# Substitutions in a nanobody against a VRR-NUC domain protein

The target was a bacterial VRR-NUC domain-containing protein.

Target sequence: MSGRSSRIKGAVGERKTAKELDERCPDHIKVKRGIGQARAGNEVPDVDGIDCLWPEVKTQKRANMRGAYRQAEEAAPPGRIPLAIIRDTGKTPLVVMSWKDWLDLWQEYWETRQL

Starting nanobody, numbered sequentially along the chain: QLQLQESGPGLVKPSETLSLTCTVSGGSVSTKGYLWGWIRQPPGKGLEWIGHIGFFGFTNYNPSLENRVTISVDTSKNQFSLKLSSVTAADTAVYYCARRDRRTGRLLHRGQGTLVTVSS

Computed backbone of the complex, before any changes:
């Protein structure tokens, strides 16, 4: 796959992921691609705006899921949950996160359903 | 040692939005295992739970207030906030911010409180 085609697919995947997350957030939370000068001076995630998450988007034909998660884990600062968003062409997008982080999310979900 | 400090206007007009901020020091609002929330005490009455927010952003609100309450977090300022819309005189109370244990719901820390009066 050519370098230009890969960069275009990466940017499209990041924008689509940001839009999908933004539409599912309250109005006061704005989710967008993490680009610009903050990326040059300090790390920002591929999709920025959700303080507890560090989403990294992989839009390759055959993504290595564990490698994608490891890259997100290495990039994420303390206090933010690494997420690898896998957007293989023609396949259902997947999210990869650690089992421990998923269990923490699951437990908080149920705690908020208690009245 | 964790400390919580309420701030915001002490007087709010009827029908407007009550807005309070809790500043966290000696700890981080971005910490798993805790709920960050608000309680209030109207004059001459007991404590009333308003709601709380967890690390992942899940909220739970008192059903009697839920249509009027928003709790949110600003991690860059290490703060969380309360907005209570369409206030009336019944919303006059001392408001406290609080940190609870997520697993048990137990109140671990409470601020000193700030009086908010709803009056014309």
């Amino acid at each position: 796959m050519s370098g230009r085609s890969s960069r275009i697919k990466g940017a499209v995947g990041e924008r689509k992921t940001a839009k999908e997350l933004d539409e599912r957030c309250p109005d006061h939370i704005k989710v967008k691609r993490g680009i610009g000068q903050a990326r040059a001076g300090n790390e920002v995630p591929d999709v920025d705006g959700i303080d507890c998450l560090w989403p990294e988007v992989k839009t390759q034909k055959r993504a290595n899921m564990r490698g994608a998660y490891r890259q997100a884990e290495e990039a994420a600062p303390p206090g933010r949950i690494p997420l690898a968003i896998i957007r293989d062409t023609g396949k259902t997008p997947l999210v990869v996160m650690s089992w421990k982080d998923w269990l923490d999310l699951w437990q908080e979900y149920w705690e908020t359903r208690q009245l | 040692q964790l400390q919580l400090q309420e701030s915001g206007p002490g007087l709010v007009k009827p029908s407007e939005t009550l807005s309070l901020t809790c500043t966290v020091s000696g700890g981080s609002v971005s910490t798993k295992g805790y709920l960050w929330g608000w309680i209030r005490q109207p004059p001459g009455k007991g404590l009333e739970w308003i709601g709380h927010i967890g690390f992942f952003g899940f909220t739970n609100y008192n059903p009697s207030l839920e249509n009027r309450v928003t709790i949110s977090v600003d991690t860059s300022k290490n703060q969380f906030s309360l907005k209570l819309s369409s206030v009336t005189a019944a919303d006059t109370a001392v408001y406290y911010c609080a940190r609870r244990d997520r697993r048990t719901g137990r109140l671990l820390h409470r601020g000193q409180g700030t009086l908010v009066t709803v009056s014309s």

All structures and binding effects described here were predicted by computation rather than measured.

## Mutant 1

The binder's CDR2 received F to I at position 55 and G to Y at position 57. F55 had packed against target C52, G79 and I81, and both original residues had made backbone hydrogen bonds to target E108.

Predicted binding was weaker, so the starting design remained the template. No reliable binding geometry emerged, and neither substitution could be blamed individually.

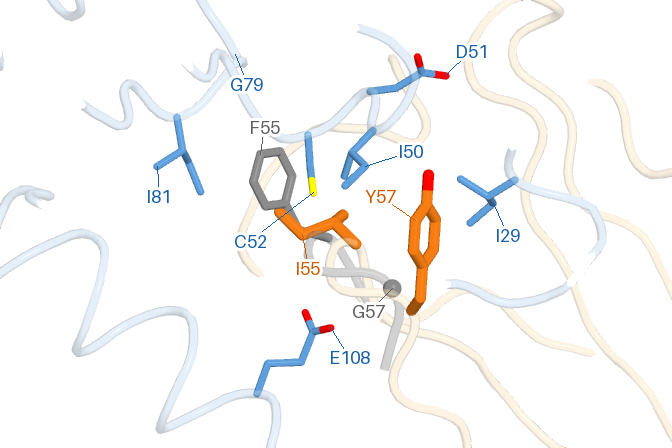
F to I at position 55 and G to Y at position 57 near target C52, I81 and E108, with old side chains gray, new ones orange and target residues blue. In every panel, a dashed line is a polar contact in that particular model; the discussion ignores those that don't recur across predictions.

## Mutant 2

The substitution was G to K at position 54, where glycine had only grazed target E108.

Predicted affinity fell sharply, and the binder could not be placed with confidence. There was probably too little room for lysine beside the target helix.

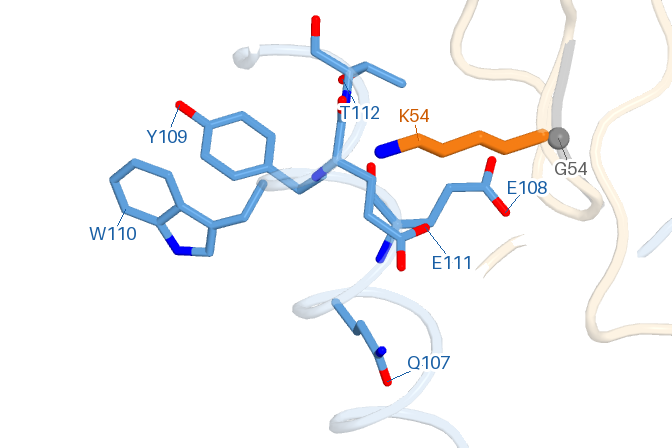
G to K at position 54, overlaid on the template's pose near target E108 and T112.

## Mutant 3

F to S at position 56 replaced a ring lying against target I81, D104, L105 and E108.

The mutant scored far below the template and had no dependable pose. Small, polar serine presumably could not cover the hydrophobic surface of target I81 and L105.

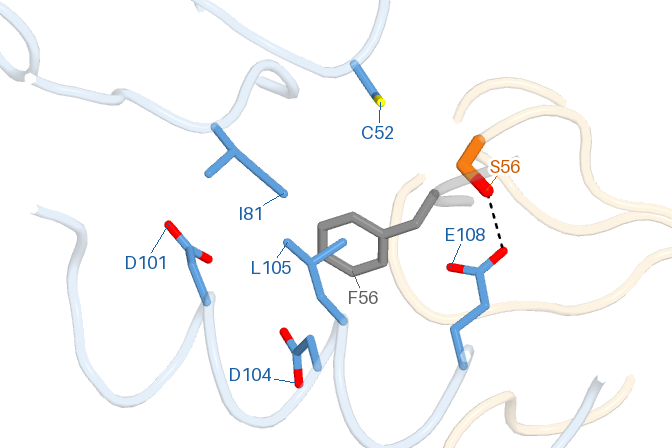
F to S at position 56, with target I81, D104, L105 and E108.

## Mutant 4

F to Y at position 55 added a hydroxyl to the ring touching target C52, G79 and I81.

Predicted affinity rose, and this mutant became the template. Y55 kept the contact with target C52, lost I81 and hydrogen-bonded to the G79 backbone, a likely source of the gain. Binder H52 and N60 also gained hydrogen bonds to the target T112 backbone, while binder K32 lost its salt bridge to target D101 and its proximity to like-charged K100.

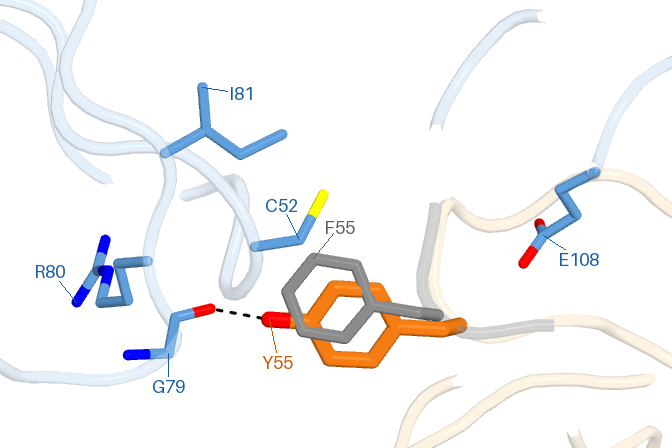
F to Y at position 55, with target C52, G79 and I81.

## Mutant 5

S to L at position 30, in CDR1, accompanied G to L at position 57. S30 had made no persistent contact, and G57 now only brushed target E108.

The pair was predicted to be advantageous and was carried forward. L30 packed against target C52, while L57 lightly touched target I29, I50 and E108. Binder Y55 reached target I81, and binder K32 recovered its salt bridge to target D101. Added hydrophobic contact probably helped, though neither leucine was introduced alone.

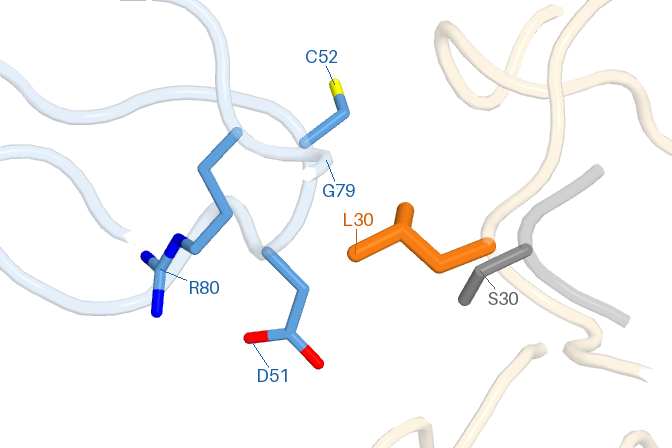
S to L at position 30, with target D51, C52, G79 and R80.

## Mutant 6

F to R at position 56 exchanged the ring contacting target I81, D104, L105 and E108 for a positive side chain.

Predicted binding was much weaker, with no trustworthy pose. Although acidic residues lay nearby, this site appeared to need a hydrophobic group more than a complementary charge.

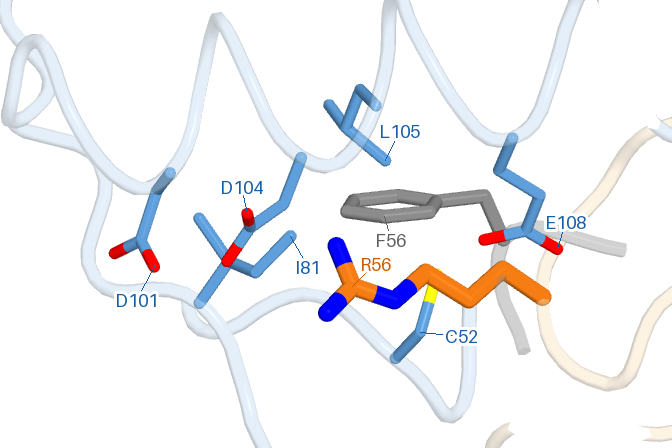
F to R at position 56 beside target I81, D104, L105 and E108.

## Mutant 7

L to W at position 57 enlarged a residue that had skimmed target I29, I50 and E108.

The substitution was predicted to be tolerated, scoring about level with the template, which kept leucine. W57 packed against target I29, G49, I50 and D51. The site evidently had room, but the extra contacts brought no clear benefit.

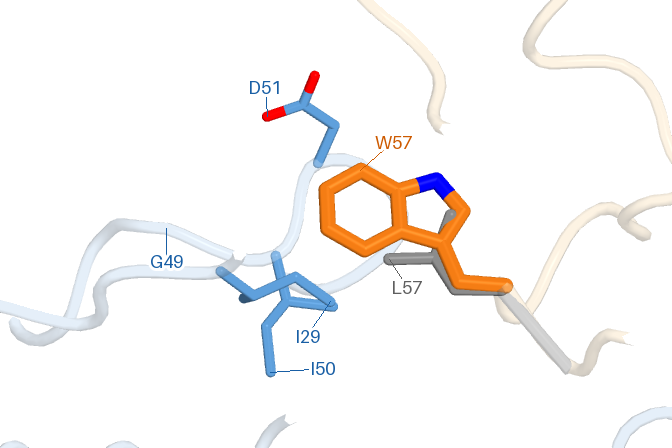
L to W at position 57, with target I29, G49, I50 and D51.

## Mutant 8

This mutant combined L to H at position 30 with R to K at position 102, in CDR3. L30 had touched target C52, while R102 had rested against target E108 and formed a salt bridge with E111.

Predicted affinity fell steeply. H30 contacted target C52 and hydrogen-bonded to the G79 backbone, and K102 kept the salt bridge but lost target E108. These modest contact changes did not explain so large a loss.

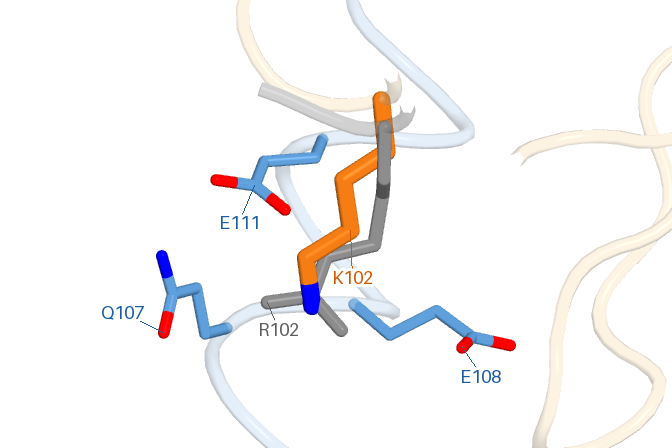
R to K at position 102, with target Q107, E108 and E111.

## Mutant 9

G to Y at position 54 put an aromatic ring where glycine had scarcely reached target E108.

This was predicted to be highly damaging, and the binder's placement became uncertain. As with lysine, crowding against the helix was the likely cause.

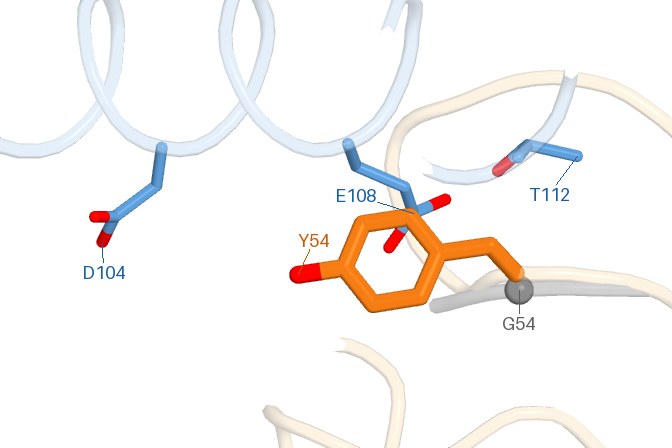
G to Y at position 54, overlaid on the template's pose near target D104, E108 and T112.

## Mutant 10

L to K at position 57 introduced a charge where leucine had lightly contacted target I29, I50 and E108.

The mutant scored below the template, even though K57 formed a salt bridge with target D51. The ion pair may not have repaid the cost of stripping water from lysine near the target's isoleucines.

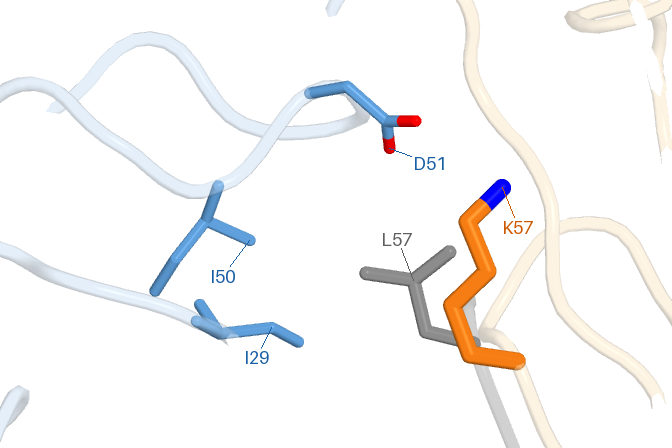
L to K at position 57, with target I29, I50 and D51.

## Mutant 11

L to R at position 30 came with T to S at position 104. Binder L30 had packed against target C52, and binder T104 had just reached target L115.

Predicted binding was weaker. R30 touched target C52 and hydrogen-bonded to the G79 backbone, while S104 made no lasting contact. That bond may have been a poor trade for leucine's nonpolar surface, but the two substitutions were not separated.

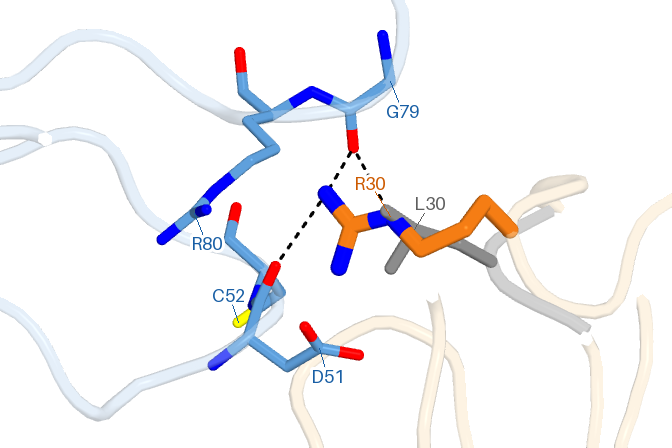
L to R at position 30, with target D51, C52, G79 and R80.

## Mutant 12

L to Y at position 30 was a single substitution of the leucine resting on target C52.

It was predicted to be very harmful. Y30 nevertheless packed against target D51 and C52 and hydrogen-bonded to the D51 backbone. The contacts offered no clear explanation, although leucine's smaller, aliphatic shape may have fitted these loops better.

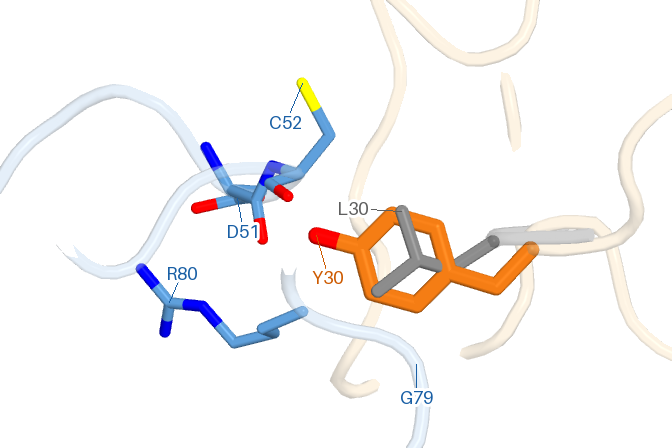
L to Y at position 30 beside target D51, C52, G79 and R80.

## Mutant 13

Y to L at position 55 was paired with F to Y at position 58. The Y55 side chain had engaged target C52, I81 and the G79 backbone, and F58 had covered target L105, E108, Y109 and T112.

The mutant scored far below the template. Y58 kept the same partners, whereas L55 lost target I81 and G79, and binder K32 lost its salt bridge to target D104. This suggested position 55 as the cause without excluding a cost from the Y58 hydroxyl.

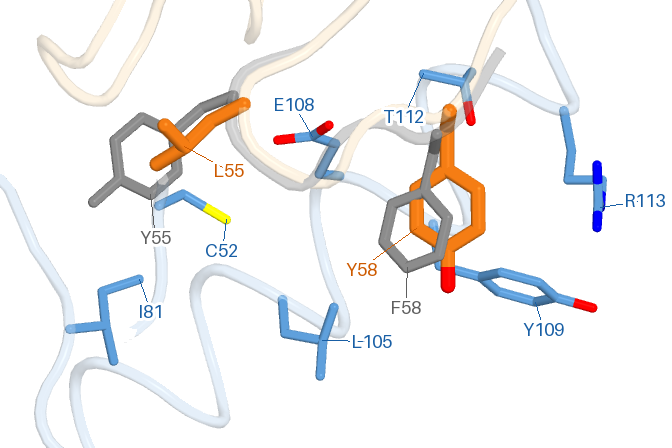
Y to L at position 55 and F to Y at position 58, with target C52, I81, L105 and Y109.

## Mutant 14

G to A at position 54 added a methyl group to a residue in marginal contact with target E108.

Predicted binding was stronger, and A54 joined the template. It packed against target E108, and binder framework residue T75 gained a backbone hydrogen bond to target D51. The methyl probably filled a gap too small for lysine or tyrosine, and may also have stiffened CDR2.

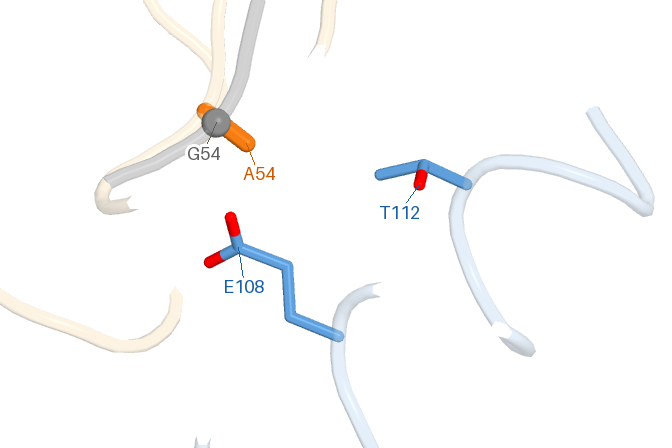
G to A at position 54, with target E108 and T112.

## Mutant 15

The substitutions were K to D at position 32 and F to W at position 56. K32 had formed salt bridges with target D101 and D104, close to K100. F56 had lain against target I81, D104, L105 and E108.

Predicted affinity fell greatly, and no convincing complex emerged. Aspartate may have repelled the target's acids, or tryptophan may have overfilled its site, or both.

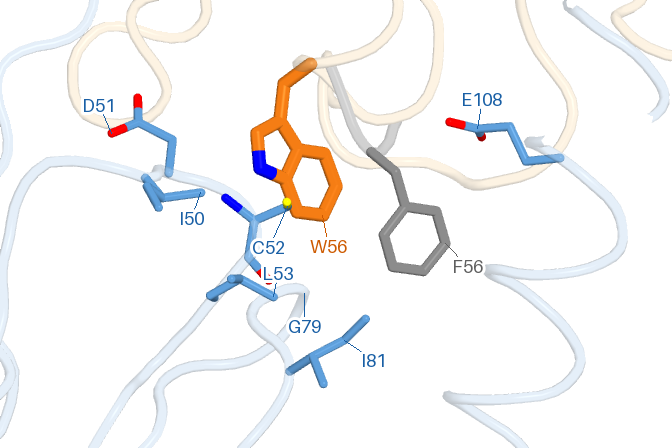
F to W at position 56, overlaid on the template's pose near target C52, I81 and E108.

## Mutant 16

Y to E at position 55 accompanied L to I at position 57. Y55 had packed against target C52 and I81 and bonded to G79, while L57 had loosely bordered target I29, I50, D51, C52 and E108.

Together they were predicted to be severely damaging, leaving the pose unresolved. Replacing a ring with a negative charge near target D51 and E108 was plausibly costly, though isoleucine could have contributed.

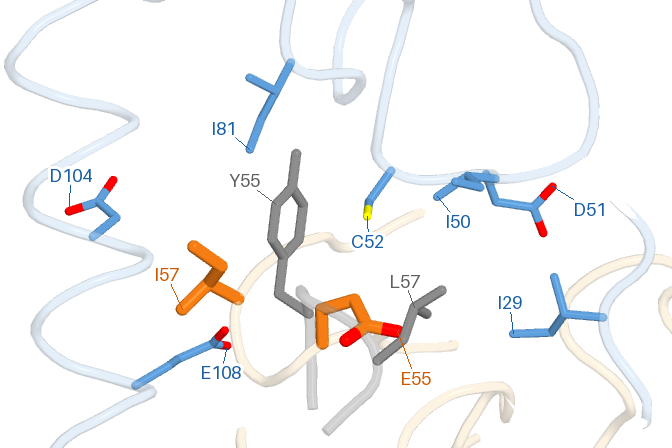
Y to E at position 55 and L to I at position 57, with target D51, C52, I81 and E108.

## Mutant 17

R to S at position 103 shortened a CDR3 residue that had only glanced off target E111.

Predicted affinity was essentially unchanged, and the template kept arginine. S103 made similarly faint contact, suggesting that this side chain contributed little.

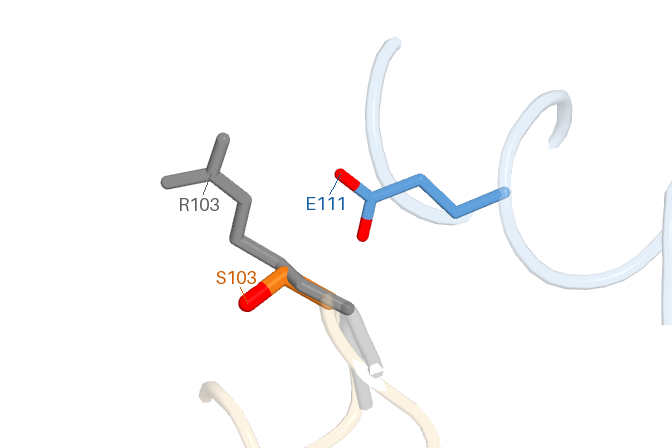
R to S at position 103, with target E111.

## Mutant 18

L to K at position 30 was combined with L to I at position 57. In this template, L30 had packed against target D51, C52, G79 and R80, and L57 had brushed target I29, I50, D51, C52 and E108.

Predicted binding was far weaker, and no pose could be assigned reliably. Lysine may have disrupted the packing and repelled target R80. However, both mutants containing I57 fared badly, so its branching next to the backbone also remained a possible cause.

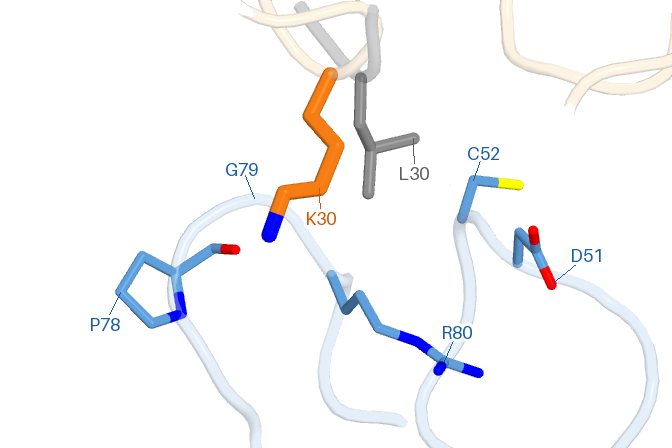
L to K at position 30, overlaid on the template's pose near target D51, C52 and R80.

## The resulting design and the target's preferences

Mutant 14 was the best design, scoring far above the start with a confidently modelled interface. It carried S to L at position 30, G to A at position 54, F to Y at position 55 and G to L at position 57.

Final sequence: QLQLQESGPGLVKPSETLSLTCTVSGGSVLTKGYLWGWIRQPPGKGLEWIGHIAYFLFTNYNPSLENRVTISVDTSKNQFSLKLSSVTAADTAVYYCARRDRRTGRLLHRGQGTLVTVSS

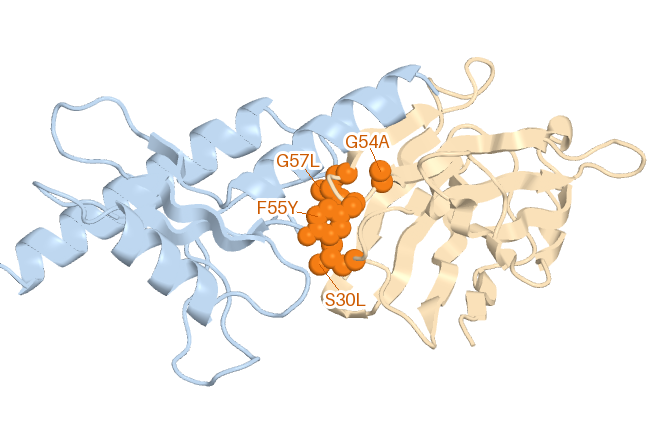
The final complex, with the target pale blue, the binder pale orange and side chains differing from the start as orange spheres.

The predictions favored an aromatic CDR2 core. Binder F56 covered target I81 and L105, binder F58 lay along the target helix from L105 to T112, and binder Y55 combined ring packing with a hydrogen bond to the target G79 backbone. Beside this core, binder position 54 did best with a small alanine and position 30 with leucine against target C52. Position 57 accepted hydrophobic leucine or tryptophan.

Positive side chains complemented the target's acids: binder K32 paired with target D101 and D104, and binder R102 with target E108 and E111, although neither was varied alone.

The predictions argued against bulk at position 54, polar or charged residues at 56, tyrosine at 30 and lysine at 57. Paired substitutions also cautioned against polar residues at 30 and losing the ring at 55. An added hydrogen bond or salt bridge did not by itself guarantee stronger predicted binding.